Biochemist: The target is the VapC9 PIN-like domain-containing protein from a Candidatus Bathyarchaeota archaeon.

Target sequence: MPTKILCDTNFLLIPLRYKVDIFNETDDAVNDTAKFYVSTQVIDEIKILKMGAKPGFARELSFALQMAEKCHIIEDDSSLLVDDSLIKLAKKQNMIIGTIDKELRKKARSEGVPVVYLRQGRRLLLDGKD

Starting minibinder: MKKTKKEKEEEEKEEELEKKKQKEKRKLFKIYLAIYLPAMAIAEEVHKKVKENGGTEEDAYEILKPLYDALDIVDAIMSALNKIVKNKQ

This is the structural model for those sequences.
Amino acid sequence: MPTKILCDTNFLLIPLRYKVDIFNETDDAVNDTAKFYVSTQVIDEIKILKMGAKPGFARELSFALQMAEKCHIIEDDSSLLVDDSLIKLAKKQNMIIGTIDKELRKKARSEGVPVVYLRQGRRLLLDGKD
Amino acid sequence: MKKTKKEKEEEEKEEELEKKKQKEKRKLFKIYLAIYLPAMAIAEEVHKKVKENGGTEEDAYEILKPLYDALDIVDAIMSALNKIVKNKQ
Repeated sequence: MPTKILCDTNFLLIPLRYKVDIFNETDDAVNDTAKFYVSTQVIDEIKILKMGAKPGFARELSFALQMAEKCHIIEDDSSLLVDDSLIKLAKKQNMIIGTIDKELRKKARSEGVPVVYLRQGRRLLLDGKD
Repeated sequence: MKKTKKEKEEEEKEEELEKKKQKEKRKLFKIYLAIYLPAMAIAEEVHKKVKENGGTEEDAYEILKPLYDALDIVDAIMSALNKIVKNKQ
């Protein structure tokens, strides 16, 4: 079955911030044509951040919402913090988490969840493919 | 839960169709990104030049408003196209 990638907010911003096409680069990192997902909490987070953002950051968050439209939307456990919800969902659905957040990556890996991450601002790599 | 030969063949066909759909979306996204990256580079340069000449962030945003309005139009087009593509499923 296709490889599934669960994206956090910062992963969706990679194309603007690092000039890396996450769709093609993730496919290369996982050696598959991946299926991308975004949780409802991540979408809500982007919308909330955009409401308080100055125009430049709001523009980046508009781009993130466009990225989210290209993903499948999946509901998560809204009783959990976003990072914990992402890890729980990835474990339940056998997904890889896409993120550049070192703390989320460390926590996900400690719970056996693989991570696609950005190395040196240039390439996406898979950590913990099993 | 052993799958039959027919079930495996149907799963493989469905998987290949899904991969083709994803590759088509990636082609359109490449064009979209090719619009956005130069636009954001212009925005960055405007902020830099305004600051170097004693202006505020608000001065830069006023200059950039037409650019951001144009990107809103591009985003609206992409969202409308995405709805058409999803409705064909």

Structural biologist: None of these binders has been made or assayed; all structures and outcomes are predictions.

Biochemist: What do the binder substitutions R26M, Y32P and D75P do?

Structural biologist: Predicted affinity is far lower, so the starting design remains the incumbent. In its first helix, R26 pairs with target D27, lies against F23 and hydrogen-bonds to the A34 backbone, while Y32 touches target F63 and Q66. In the second, D75 pairs with target R59. The variant cannot be placed reliably. It removes both charges, and the prolines probably disrupt both helices.

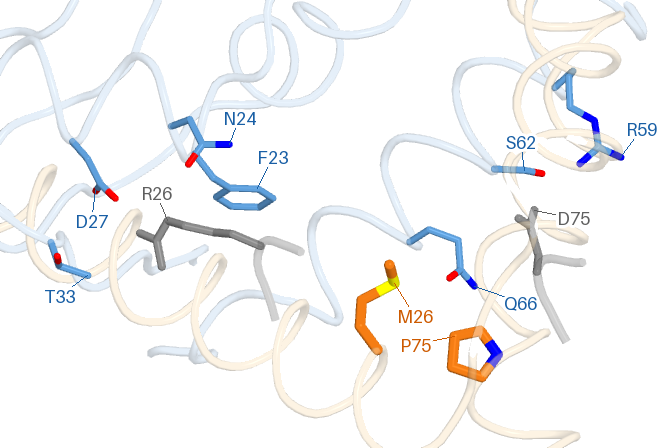
R26M and D75P, overlaid on the incumbent's pose near target F23, D27, R59 and Q66, with old side chains gray, new ones orange and target residues blue. Each close-up shows one of several predicted models, with close polar atoms joined by dashes; the text counts only contacts that most of the models share.

Biochemist: How about E18W with Y36E, both in the first helix?

Structural biologist: That variant ranks worse. W18 gains contact with target P2, T33 and K35. Y36 lies against target L16, R59 and F63 and hydrogen-bonds to R59; glutamate makes a salt bridge there but loses L16. A charge pair may be poor compensation for the ring's broad surface.

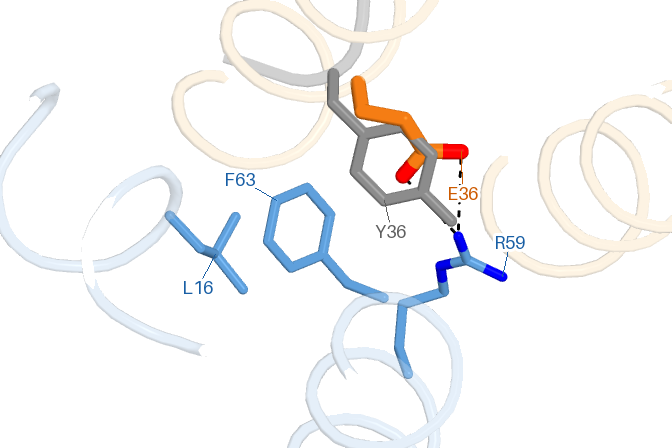
Y36E beside target L16, R59 and F63.

Biochemist: And Y32E with A70S?

Structural biologist: The pair is expected to enhance affinity and carries forward. E32 gives up target F63, keeps Q66 and gains a salt bridge to K70. Binder position 70 has no steady contact either way, so the new charge pair is the likelier cause, though it is not isolated.

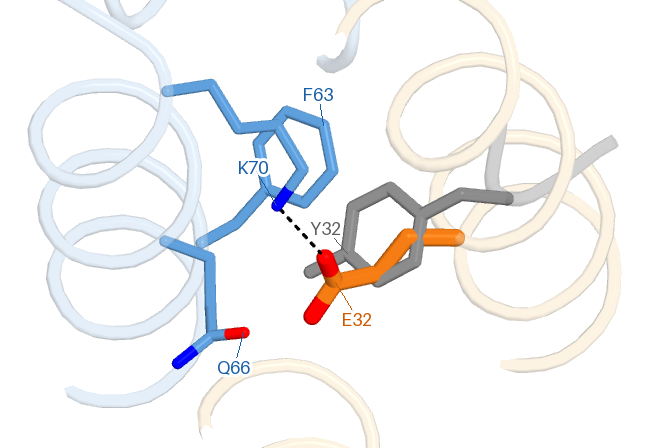
Y32E beside target F63, Q66 and K70.

Biochemist: What happens with R26I and Y36K?

Structural biologist: The variant ranks far worse, with no dependable binding arrangement. Isoleucine cannot reproduce the arginine's polar bonds to target D27 and A34, and lysine would put a positive charge beside target R59. Either could contribute.

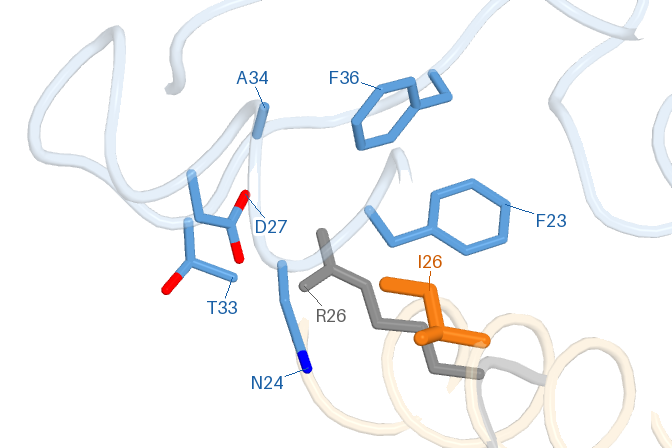
R26I, overlaid on the incumbent's pose near target F23, D27 and A34.

Biochemist: What about two leucines, K30L and K88L?

Structural biologist: Predicted affinity is higher, making this the incumbent. In the first helix, K30 only grazes target D21 and N24, whereas leucine settles against D21. Binder E32 also picks up target F63. Position 88 sits in a loop without a steady partner. Leucine cannot pair with an acid's charge, so any benefit may come from fit or helix stability.

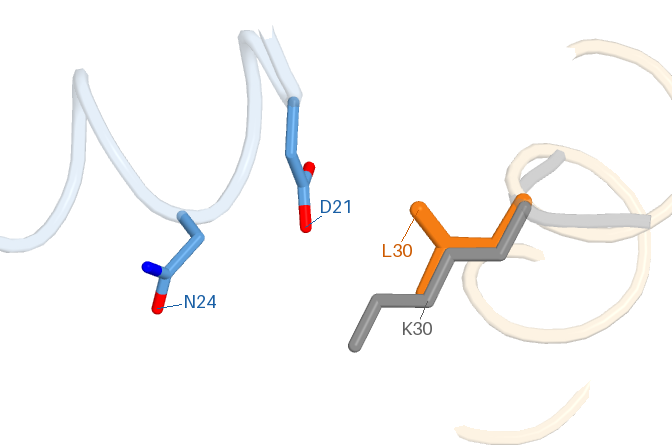
K30L beside target D21 and N24.

Biochemist: How does K25E with L37V compare?

Structural biologist: Predicted affinity is essentially unchanged, and the incumbent stays. Binder position 25 touches target K70 with either charge, and glutamate forms no salt bridge. The shorter V37 keeps target K19 but loses L16. Contacts elsewhere come and go, perhaps balancing out.

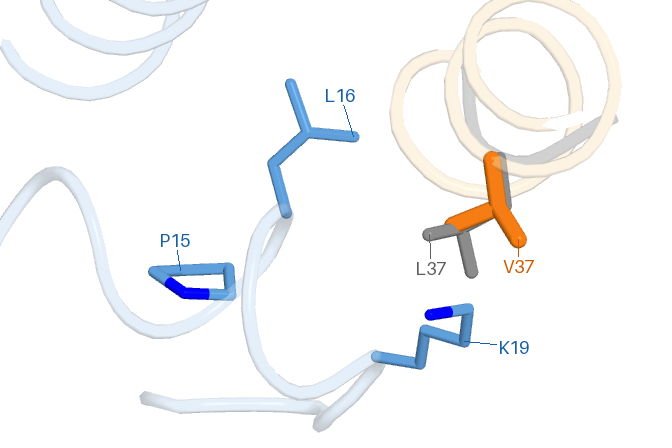
L37V beside target P15, L16 and K19.

Biochemist: Suppose F29Y, Y36R and L71Y come together?

Structural biologist: They are expected to reduce affinity sharply, and the variant's placement is uncertain. Binder F29 nestles among target P15, F23, F63 and M67, a greasy patch that may not welcome a hydroxyl. R36 could repel target R59, while Y71, in the second helix, could crowd that arginine where leucine rests against it.

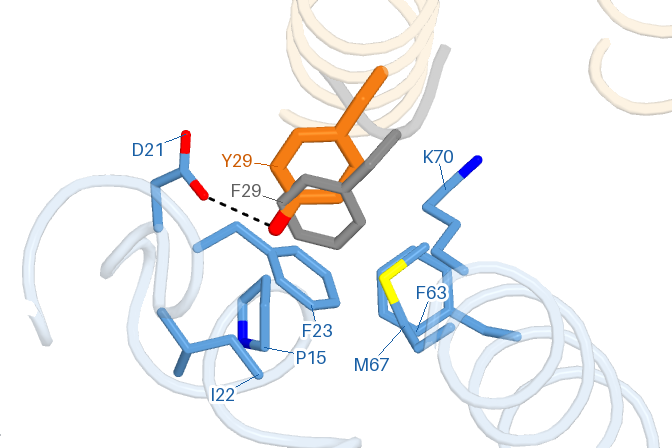
F29Y among target P15, F23, F63 and M67.

Biochemist: What of K25G, L30F and D75N?

Structural biologist: This variant ranks much worse. N75 preserves the contacts with target Q66 but loses the salt bridge to R59, and binder Y36 loses its hydrogen bond to that arginine. G25 scarcely reaches target K70 and may loosen the helix, while F30 still meets target D21. The missing charge and the glycine are both plausible causes.

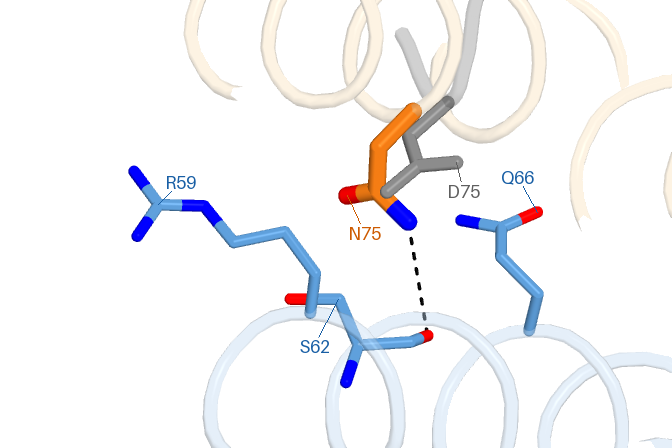
D75N beside target R59, S62 and Q66.

Biochemist: And E18Q with R26L?

Structural biologist: Predicted affinity is much lower. Position 18 loses only a glancing contact with target H72. L26, however, forfeits the bonds to target D27 and A34 and merely brushes F23. That suggests arginine's reach and charged tip matter here.

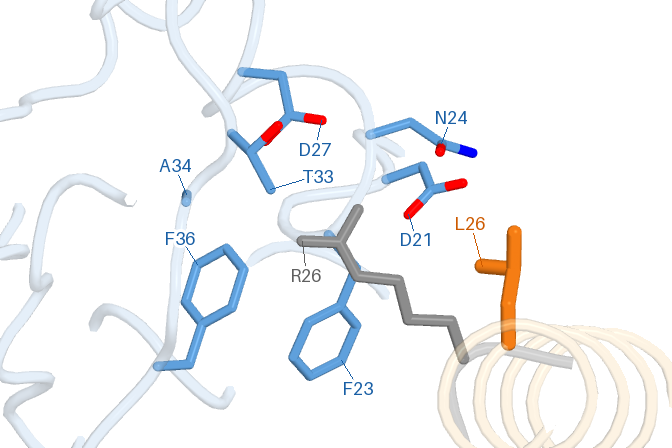
R26L near target F23, D27 and A34.

Biochemist: What does Y36R do alongside L37F?

Structural biologist: Together they rank far worse, and no convincing complex emerges. Again a positive charge replaces the ring beside target R59. Phenylalanine may also be too bulky where binder L37 meets target L16 and K19, but the effects cannot be separated.

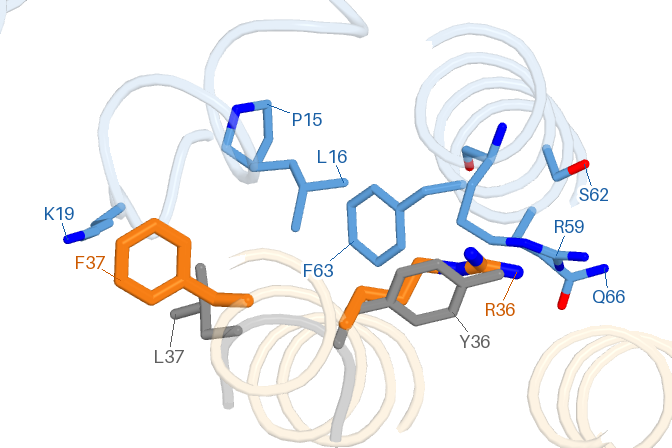
Y36R and L37F, overlaid on the incumbent's pose near target L16, K19, R59 and F63.

Biochemist: In the second helix, what about Y61W and D72P?

Structural biologist: They are expected to reduce affinity greatly, and the new contacts cannot be trusted. In the incumbent, Y61 rests on target P55 and D72 forms a salt bridge with target R59. Proline removes that charge and probably distorts the helix, obscuring whatever tryptophan does.

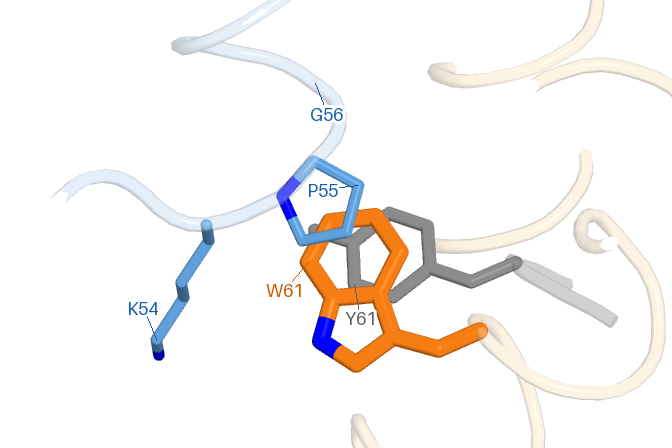
Y61W beside target K54, P55 and G56.

Biochemist: How do L71S and N82Q fare?

Structural biologist: The variant ranks far worse and lacks a well-defined position on the target. Serine would remove the nonpolar surface that binder L71 offers target R59. Glutamine's extra length might upset the hydrogen bond from binder N82 to the backbone of target E69.

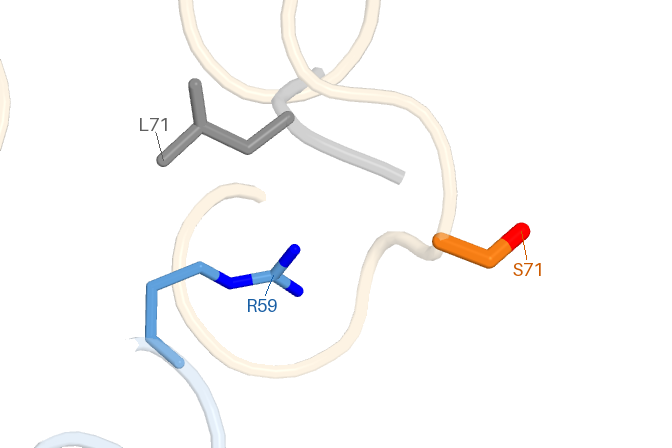
L71S, overlaid on the incumbent's pose near target R59.

Biochemist: And the combination E32H, Y36I and S79L?

Structural biologist: Predicted affinity is far lower. H32 loses the salt bridge to target K70, and I36 keeps target F63 but loses L16 and R59. In the second helix, L79 still touches target E69 but cannot make serine's hydrogen bonds to it and Q66. Each site sheds polar bonds, so the cost may be shared.

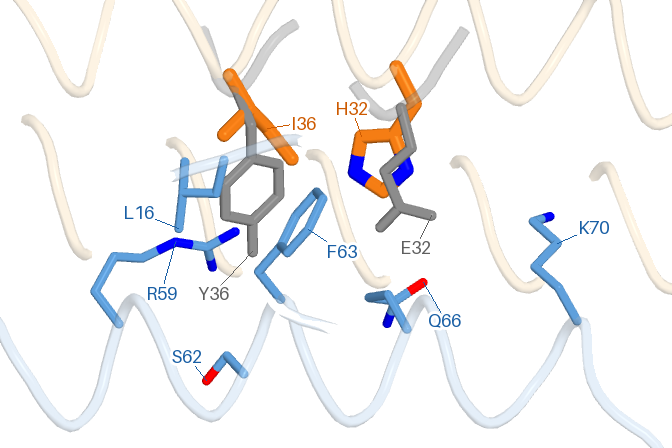
Y36I and E32H near target L16, R59, F63, Q66 and K70.

Biochemist: What follows from L28K with F29I?

Structural biologist: It ranks much worse, with no reliable docking. Binder L28 only skims target K70, though lysine there might repel it. Isoleucine probably cannot cover the hydrophobic patch around target F23 and M67 as the F29 ring does.

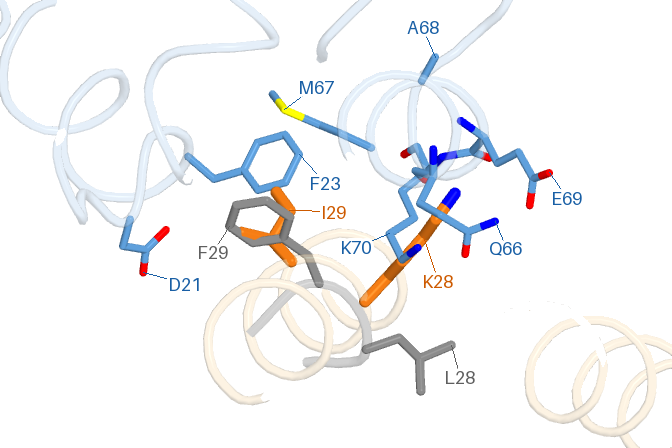
F29I and L28K, overlaid on the incumbent's pose near target F23, M67 and K70.

Biochemist: What about E32D and Y68L?

Structural biologist: This pair is expected to reduce affinity steeply, and the complex is uncertain. Aspartate keeps the charge but may fall short of target K70. Binder Y68, in the second helix, spans target P55 and R59, a surface leucine may be too small to cover.

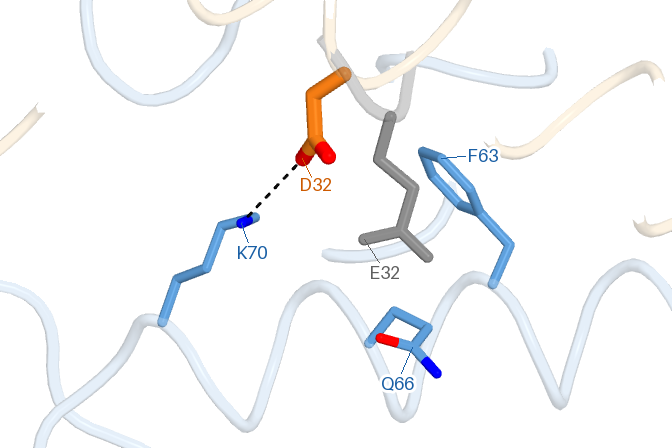
E32D beside target F63, Q66 and K70.

Biochemist: And E18Q, E32W and Y68F?

Structural biologist: Predicted affinity is again much lower. F68 retains tyrosine's contacts, and Q18 loses only a faint one. W32 lies against target F63, Q66 and M67 but gives up the K70 salt bridge, while binder R26 slips off target F23. Added bulk at position 32 seems not to replace the charge pair.

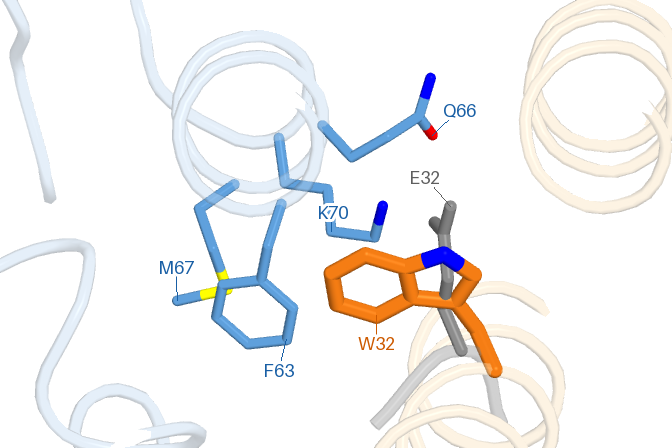
E32W among target F63, Q66, M67 and K70.

Biochemist: How does Y61D with Y68I come out?

Structural biologist: It ranks far worse. D61 still touches target P55, but I68 loses P55 and the backbone hydrogen bond with R59. Binder F29 and E32 also lose target F63, suggesting a disturbance that spreads across the interface.

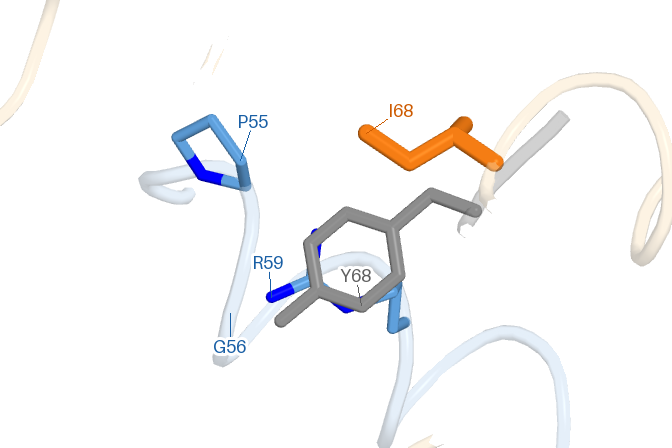
Y68I beside target P55, G56 and R59.

Biochemist: What about E18D, K25L and Y61D?

Structural biologist: These are expected to enhance affinity, and all carry forward. Where E18 hardly reaches target H72, D18 hydrogen-bonds to it and forms a salt bridge with K35, which binder E15 now also engages. L25 keeps contact with target K70, and D61 with target P55. The new polar bonds may explain the gain. Since Y61D is tolerated here, Y68I looks the likelier problem in the previous variant.

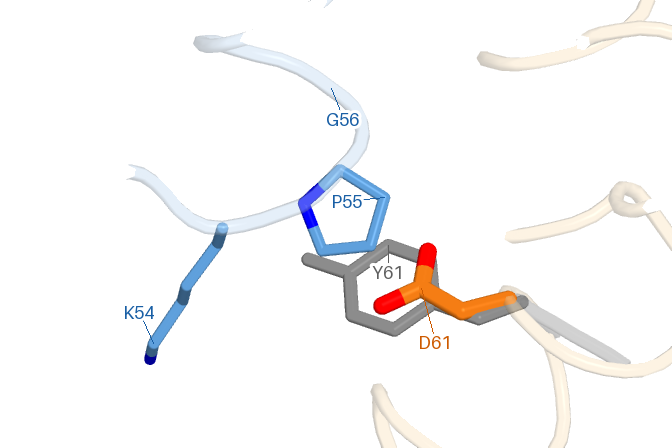
Y61D beside target K54, P55 and G56.

Biochemist: Which design ranks best overall?

Structural biologist: This incumbent, carrying E18D, K25L, K30L, Y32E, Y61D, A70S and K88L. Its modelled interface is confident, and its predicted affinity is far higher than the starting design's.

Final sequence: MKKTKKEKEEEEKEEELDKKKQKELRKLFLIELAIYLPAMAIAEEVHKKVKENGGTEEDADEILKPLYDSLDIVDAIMSALNKIVKNLQ

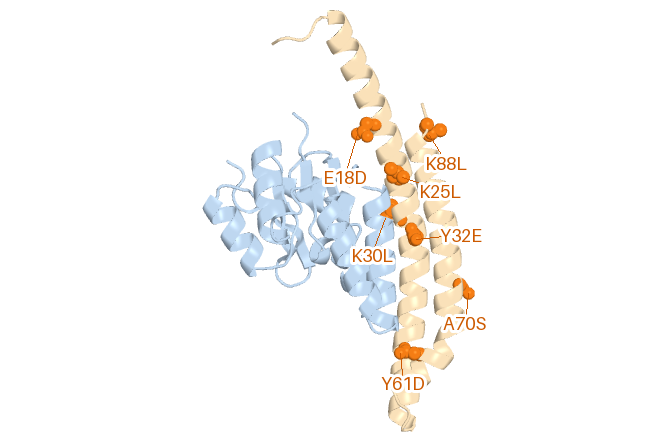
The final complex, with the target pale blue, the binder pale orange and side chains that differ from the start as orange spheres.

Biochemist: So what does this target want from a binder?

Structural biologist: The predictions favor a hydrophobic center ringed by matched charges, though individual roles are inferred because the substitutions come in groups. On the first helix, that means phenylalanine at 29 for the patch around target F23, F63 and M67, and tyrosine at 36 against target L16, R59 and F63, supported by binder L33, L37 and M40. Around them, they favor arginine at 26 for target D27, glutamate at 32 for target K70, and aspartate at 18 for target K35 and H72.

On the second helix, the favored designs surround target R59 with an aromatic ring at 68, leucine at 71 and aspartates at 72 and 75, while small polar side chains at 79 and 82 hydrogen-bond to target E69. Binder positions 25 and 61 appear more flexible in what they accept. The predictions argue against proline or glycine in the contacting helices, a positive charge at 36, losing the rings at 29, 36 or 68, and trading the salt bridges at 26 or 32 for hydrophobic bulk.